# Nanobody substitutions against a DUF5655 domain-containing protein

The target was a bacterial DUF5655 domain-containing protein.

Target sequence: MSGNGGATAEIESFIAEWAGDTEPMRQWFERFYLQLKELADVELQFAARPGVSYSMRPKHARQKDRDLFAIVDVIDDDPAARWLSVCFYEDMITDPDERGELIPGGLAGSDGYCFDMFEDDEKLAHYLMARIAEAAVSASR

Starting nanobody: QLQLVESGGGLVQAGGSMRLSCAASRNIAGMVSGWHRQAPGKQRELVAKIRLGGTKYADSVKGRFTISRDNTKNTVYLQMNSLKVEDTAVYYCAAIDFREGERYWGQGTQVTVSS

Structure prediction before any mutation:
């Protein structure tokens, strides 16, 4: 059984209520959500902090020591100008194009290897979808 | 605790340029950093923000202002070119730690553009 009704309903409500001129970021956030929702044995958590951030946090059922394998954040300091940050544990992904950066505290309480999407960049979005898939596979082991 | 200290403000003629600096008391690389401004009788508004090389600008300053950051100095800059009288305001440095939900503001620096 994948996902849970509470978190998915809250995420879908957030996406439906997303307004302003950040429409490409809404579309890509939704794409990442759908990707994660379709994964077997993945549970989603969602932390809403209006005016600050909205954080989607997947966990694979097989993870024992970690509470997530990625964080997909909507940075909401200006709701009319949102952008996305996707962070991973560095050991769960590869970064062949060297696009990420290690950020202290980038994963709640741990250093995160993070990528920002601040404009409509299809190449970067697909790159990140591949990293999400890679992290999910790593988490399933 | 994070402290932000702005510098570089002052008086400048219309058409001129000015660079603001914001020194942070510790590493802010993972935060959204930026500049807001408040003109007399108006609400504070976003001017520009930056994180990991991504930038966003208010429409009123696009093409004239450039935000940048030097992480080795924990410093955020705002290069303001082609200044207009309507750019007159107190400019505030801001940083937001979106993981912890904390917002930090500097004390502000006055920018006055004379005709």
């Amino acid at each position: 059984m994948s996902g849970n009704g509470g978190a998915t309903a809250e995420i879908e409500s957030f996406i439906a209520e997303w307004a302003g001129d950040t429409e490409p970021m809404r579309q890509w956030f939704e794409r990442f959500y759908l990707q994660l929702k379709e994964l077997a044995d993945v549970e989603l958590q969602f932390a809403a902090r209006p005016g600050v951030s909205y954080s989607m946090r997947p966990k694979h059922a097989r993870q024992k020591d970690r509470d997530l394998f990625a964080i997909v954040d909507v940075i909401d300091d200006d709701p009319a100008a949102r952008w996305l940050s996707v962070c991973f544990y560095e050991d769960m992904i590869t970064d062949p194009d060297e696009r990420g950066e290690l950020i202290p505290g980038g994963l709640a309480g741990s250093d995160g290897y993070c990528f920002d999407m601040f404009e409509d960049d299809e190449k970067l979005a697909h790159y990140l979808m591949a990293r999400i898939a890679e992290a999910a596979v790593s988490a399933s082991r | 605790q994070l402290q932000l200290v702005e510098s570089g403000g002052g008086l400048v003629q219309a058409g001129g340029s000015m660079r603001l600096s914001c020194a942070a008391s510790r590493n802010i690389a993972g935060m959204v950093s930026g500049w807001h401004r408040q003109a007399p009788g108006k609400q504070r508004e976003l001017v520009a923000k930056i994180r990991l090389g991504g930038t966003k600008y208010a429409d009123s300053v696009k093409g004239r202002f450039t935000i940048s950051r030097d992480n080795t100095k924990n410093t955020v800059y705002l290069q303001m070119n082609s200044l207009k009288v309507e750019d007159t305001a107190v400019y505030y440095c801001a940083a937001i730690d979106f993981r912890e939900g904390e917002r930090y503001w500097g004390q502000g620096t006055q920018v006055t553009v004379s005709s």

All structures and binding outcomes here were computed, and none was measured by experiment.

1. The substitutions K49M and R51M, in the nanobody's CDR2 loop, were predicted to impair binding severely, so the starting design remained the current lead. Lys49 and Arg51 had formed salt bridges with target Asp77 and Asp116, respectively, while both lay against target Trp83. Methionine is long but uncharged, which suggested that these charge pairs mattered, although the variant could not be placed reliably on the target.

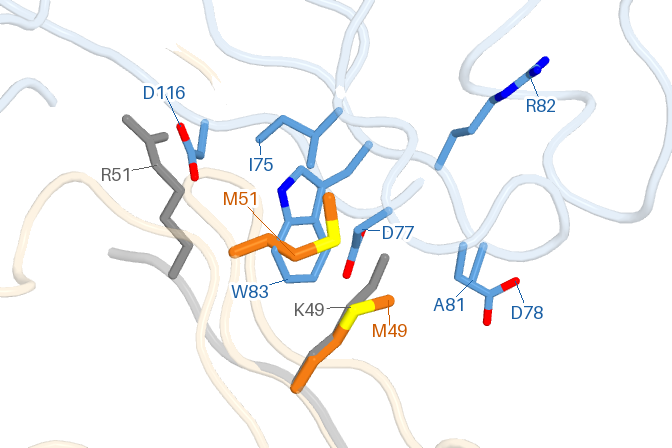
K49M and R51M overlaid on the earlier pose near target Asp77, Trp83 and Asp116, with old side chains gray, new ones orange and target residues blue. Only one of the repeated predictions is pictured each time, with dashes for its possible hydrogen bonds; the text goes by what most predictions agree on, which may be fewer bonds.

2. With F98L in CDR3, the nanobody was predicted to bind more tightly and became the current lead. Leucine kept phenylalanine's contacts with target Val52 and Ile75 but left Ser53 and Asp73, and its backbone hydrogen bond moved from target Ser53 to Arg49. The smaller side chain may have fitted this hydrophobic patch better, even though binder Arg99 lost its salt bridge to target Asp73.

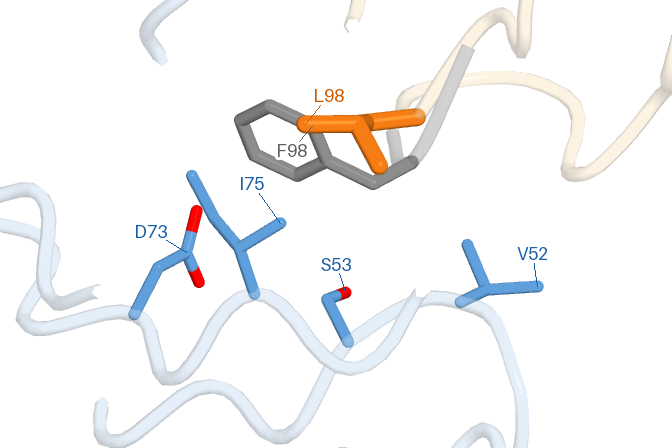
F98L beside target Val52, Ser53, Asp73 and Ile75.

3. Combining G30S in CDR1 with L98W greatly reduced predicted binding. Ser30, like glycine, only grazed the target. Trp98 returned to a phenylalanine-like arrangement, touching target Asp73 and making a backbone hydrogen bond to Ser53. Aromatic bulk was a plausible cause, though the substitutions were not separated.

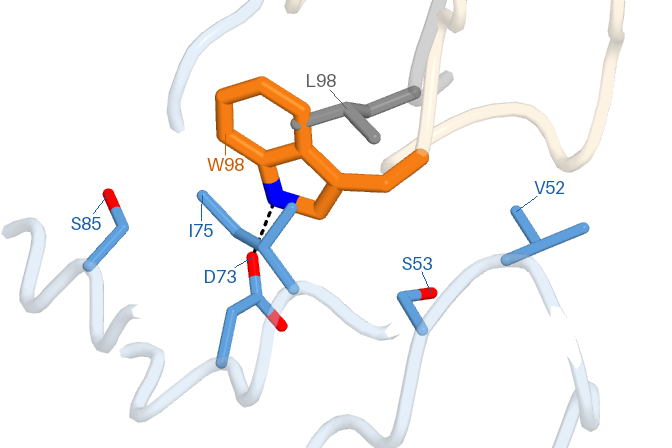
L98W beside target Val52, Ser53, Asp73 and Ile75.

4. V32R in CDR1 and R99L in CDR3 made the nanobody far less likely to bind, by the model. Val32 had rested against target Asp77, while Arg99 had touched target Gly105 and made a backbone hydrogen bond to Arg49. No dependable pose emerged, so crowding by the much longer Arg32 remained a conjecture.

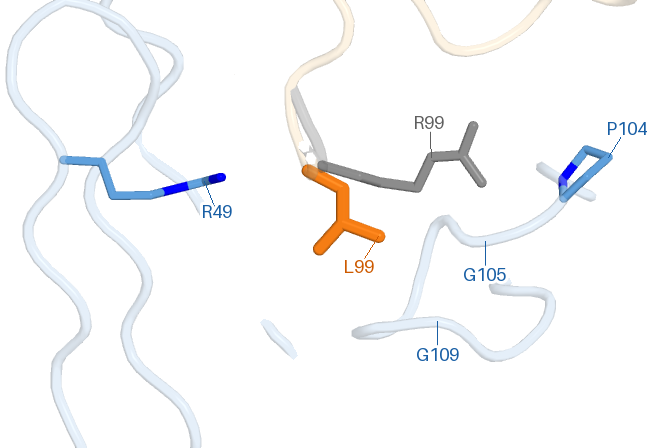
R99L overlaid on the earlier pose near target Arg49, Pro104 and Gly105.

5. G30Y left predicted binding essentially unchanged and was not kept. Glycine had scarcely reached target Ile103, whereas tyrosine lay against both Ile103 and Pro104. Elsewhere, binder Arg51 lost contact with target Ile75, and binder Leu52 with target Asp116, perhaps offsetting the added packing.

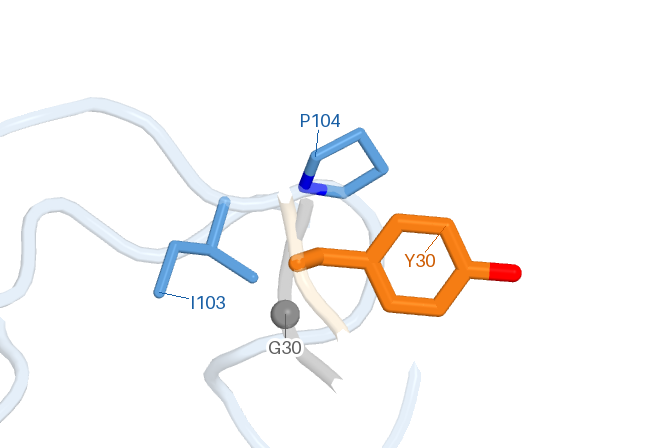
G30Y beside target Ile103 and Pro104.

6. The variant carrying I50P in CDR2 and R103L in CDR3 was predicted to bind much more weakly. Ile50 had only brushed target Trp83, and Arg103 had donated a hydrogen bond to the backbone of target Asp77. Proline might have distorted the backbone between binder Lys49 and Arg51, and a leucine side chain cannot form hydrogen bonds, but the pose was too uncertain to support either explanation.

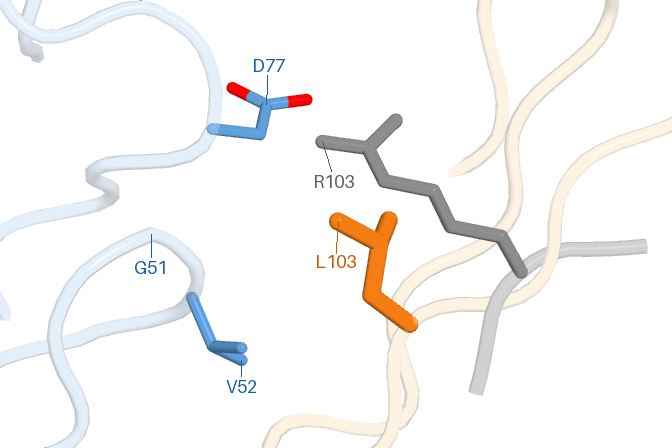
R103L near target Gly51, Val52 and Asp77.

7. K56Y in CDR2 together with R99N improved predicted binding, and both entered the current lead. Tyr56 retained lysine's contact with target Ala81 and added Trp83, a suitable partner for an aromatic ring. Asn99 stayed against target Gly105 and exchanged the hydrogen bond to Arg49 for one to the Gly109 backbone. Either substitution, or both, could have supplied the gain.

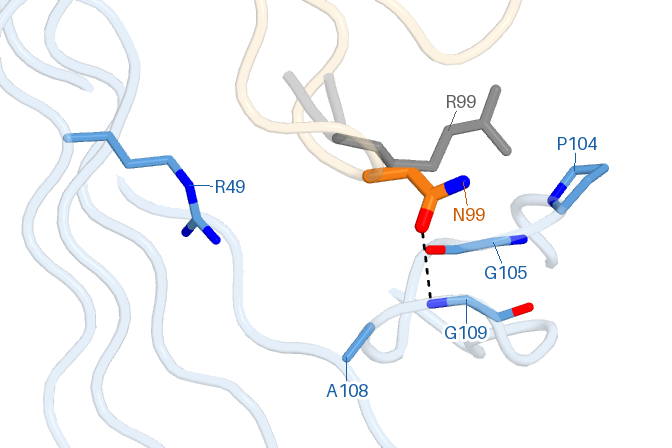
R99N among target Arg49, Pro104, Gly105 and Gly109.

8. K49L was predicted to impair binding sharply. Leucine still touched target Trp83 and reached Phe118, but it gave up lysine's salt bridge to Asp77 and hydrogen bond to the Ala81 backbone. As the only substitution in this step, it implied that hydrophobic contact could not replace the charged amino group.

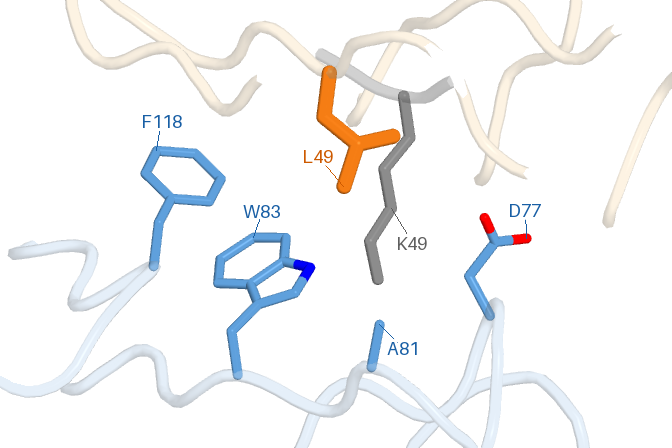
K49L among target Asp77, Ala81, Trp83 and Phe118.

9. With R51F, the model rated the nanobody far less likely to bind. Arginine had lain against target Trp83 while forming a hydrogen bond to Ser85 and a salt bridge to Asp116. The variant had no trustworthy pose, but a phenyl ring can make neither polar interaction, which probably contributed.

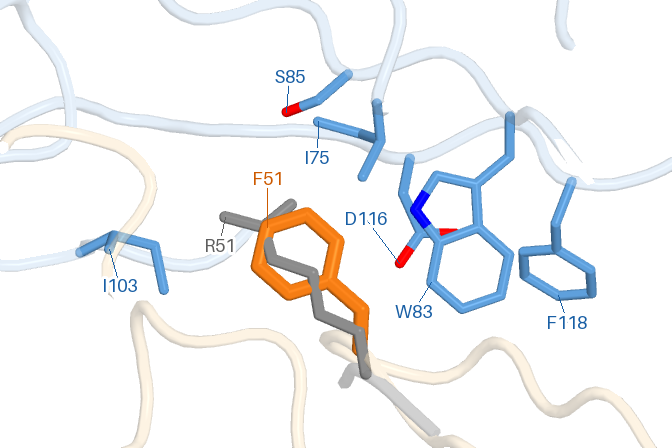
R51F near target Trp83, Ser85 and Asp116.

10. Predicted binding was about the same after R103H, and the current lead kept arginine. Histidine preserved the hydrogen bond to the backbone of target Gly51 but lost the contacts with Asp77. Those contacts may have been dispensable, or balanced by gains such as those of binder Leu98 with target Arg49 and Val52.

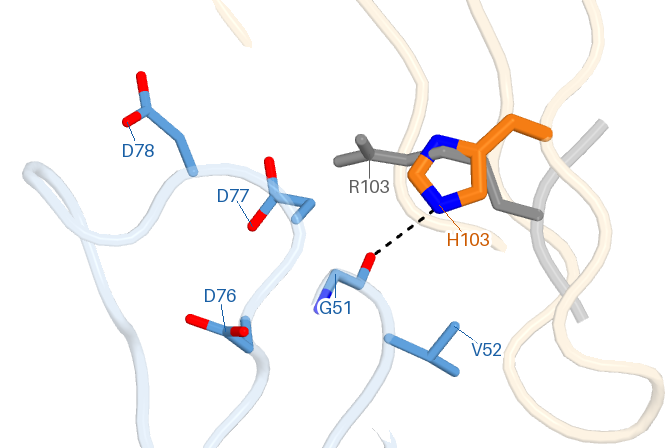
R103H near target Gly51, Val52 and Asp77.

11. Pairing R51V with L98Q reduced predicted binding drastically. Valine removed the charge that had paired with target Asp116, and glutamine put a polar amide where leucine had met target Ile75. Both were plausible liabilities, but the complex could not be modelled with confidence.

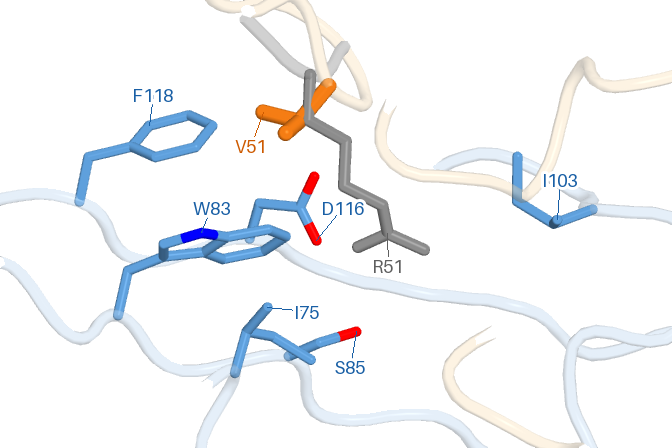
R51V near target Ile75, Trp83, Ser85 and Asp116.

12. R51K made little difference to predicted binding and was not adopted. Lysine kept the salt bridge to target Asp116 and the contact with Trp83, added Ile75 and Phe118, and lost the hydrogen bond to Ser85. A positive charge on a long side chain therefore seemed more important than arginine's particular hydrogen bonding.

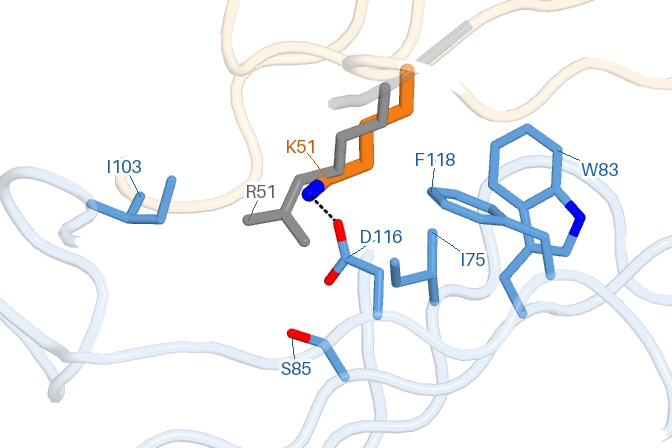
R51K among target Ile75, Trp83, Asp116 and Phe118.

13. The R51L variant was predicted to bind far more weakly. Leucine remained against target Trp83 but engaged neither Ser85 nor Asp116, and new contacts from neighbouring binder Leu52 did not compensate. Since lysine had been tolerated without the Ser85 bond, the missing salt bridge was the likeliest cause.

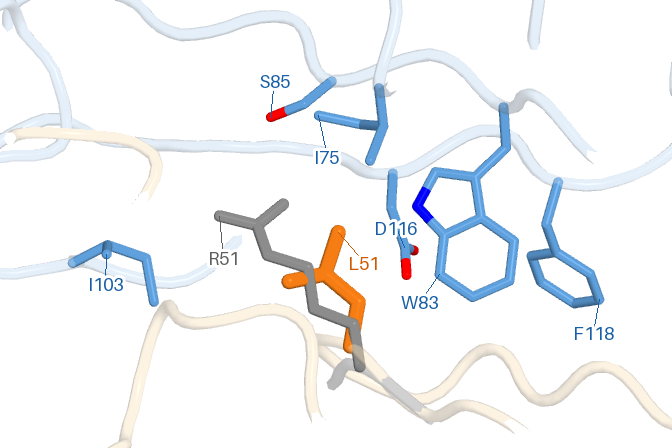
R51L near target Trp83, Ser85 and Asp116.

14. V32A made binding less likely, by the model. Alanine touched target Ile75 just as valine had, so the contacts alone did not explain the decline. The smaller side chain may simply have filled the space less completely.

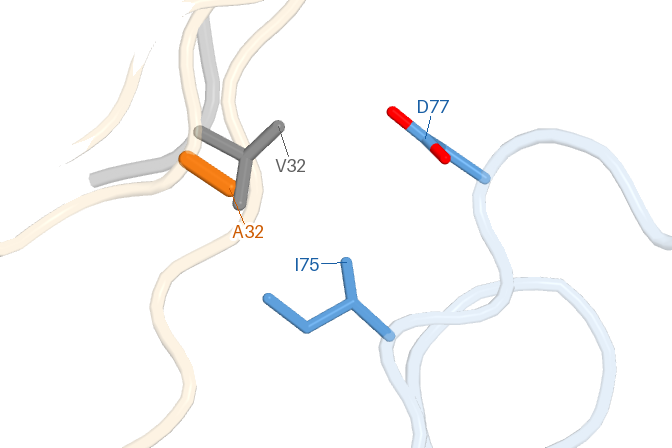
V32A beside target Ile75 and Asp77.

15. L98Q and E102M, both in CDR3, were predicted to impair binding greatly. Gln98 traded leucine's packing against target Ile75 for a hydrogen bond to Asp73, while binder position 102 hardly reached target Val52 with either side chain. This pointed to the lost hydrophobic contact, although an effect of E102M could not be excluded.

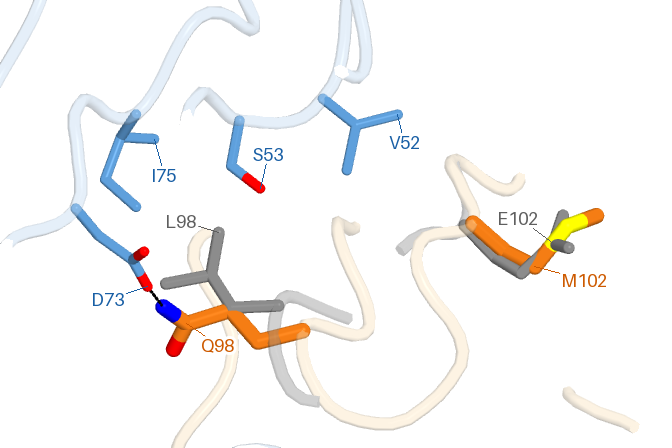
L98Q and E102M near target Val52, Asp73 and Ile75.

16. With G30Y and the CDR3 substitution I96L, the nanobody was predicted to bind more tightly and became the current lead. Tyr30 again covered target Ile103 and Pro104, and Leu96 kept isoleucine's partners, target Val52 and Asp77. G30Y alone had been neutral in an earlier background, so the gain may have come from leucine's different branching or from the combination.

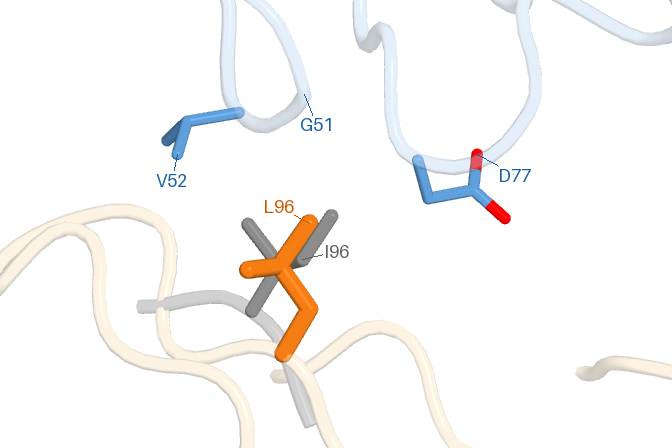
I96L beside target Gly51, Val52 and Asp77.

17. Predicted binding was strongly reduced by L96W with G101I in CDR3. Trp96 kept contact with target Asp77 but lost Val52, while Ile101, like glycine, only skimmed target Arg49 and Val52. Binder Tyr30, Val32 and Leu46 also lost contacts as others formed, suggesting that the added bulk had shifted the interface.

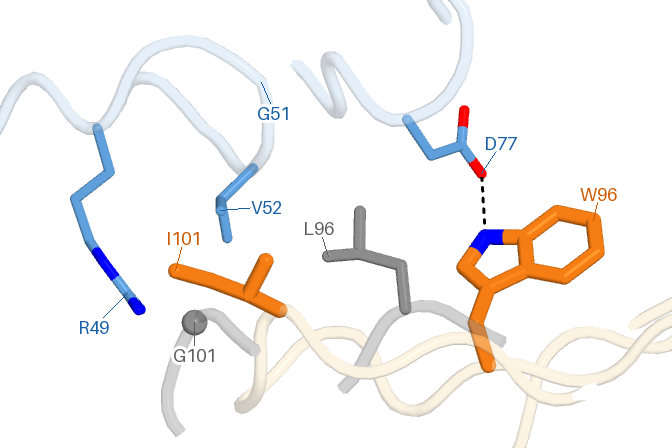
L96W and G101I near target Arg49, Val52 and Asp77.

18. T55V in CDR2 with L98Y gave a variant predicted to bind much more weakly. Binder position 55 stayed at the fringe of the interface. Tyr98 held on to target Arg49 and Ile75 but lost Val52, consistent with a poor fit for aromatic rings here, although T55V may have contributed.

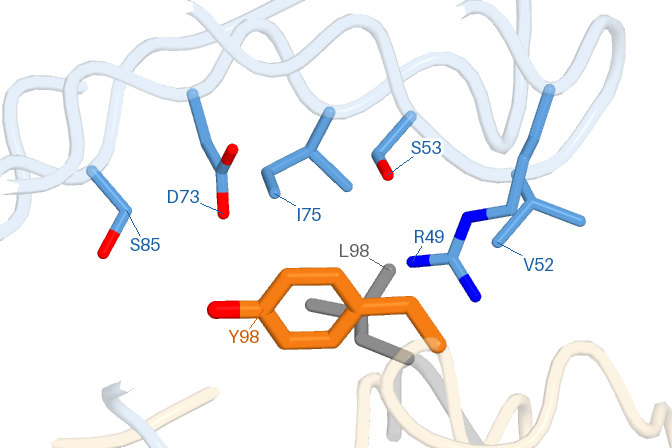
L98Y beside target Arg49, Val52 and Ile75.

The best design was the lead from step 16, which carried G30Y, K56Y, I96L, F98L and R99N. It was predicted to bind far more tightly than the starting nanobody, and its interface was modelled with confidence.

Final nanobody: QLQLVESGGGLVQAGGSMRLSCAASRNIAYMVSGWHRQAPGKQRELVAKIRLGGTYYADSVKGRFTISRDNTKNTVYLQMNSLKVEDTAVYYCAALDLNEGERYWGQGTQVTVSS

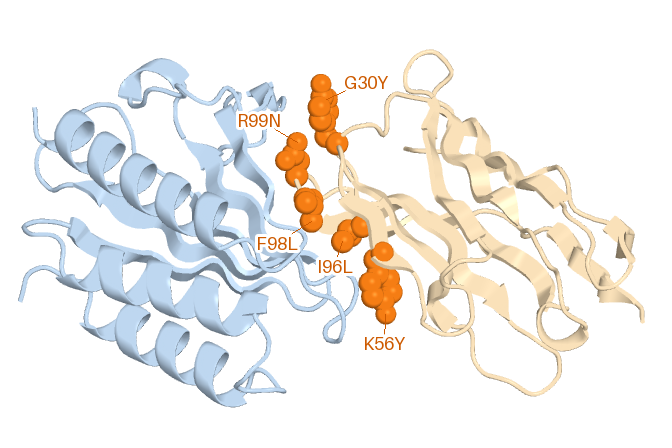
The final complex, with the target pale blue, the binder pale orange and side chains that differ from the start as orange spheres.

The predictions favored long, positively charged side chains at binder positions 49 and 51, lying against target Trp83 and pairing with Asp77 and Asp116. Lysine served at 49, and arginine or lysine at 51. They also favored medium-sized aliphatic residues, with leucine at binder positions 96 and 98 over the target's Val52 and Ile75 patch, and valine rather than alanine at 32. Around this core, binder Tyr30 and Asn99 met the target's Ile103 to Gly105 stretch and binder Tyr56 met target Ala81, though each entered the lead only as part of a pair.

The clearest thing to avoid, by the model, was removing either positive charge in favor of a hydrophobic group. Aromatic residues or glutamine at binder position 98, and tryptophan at 96, also appeared unfavorable, although only the comparison of phenylalanine with leucine at 98 was made in isolation.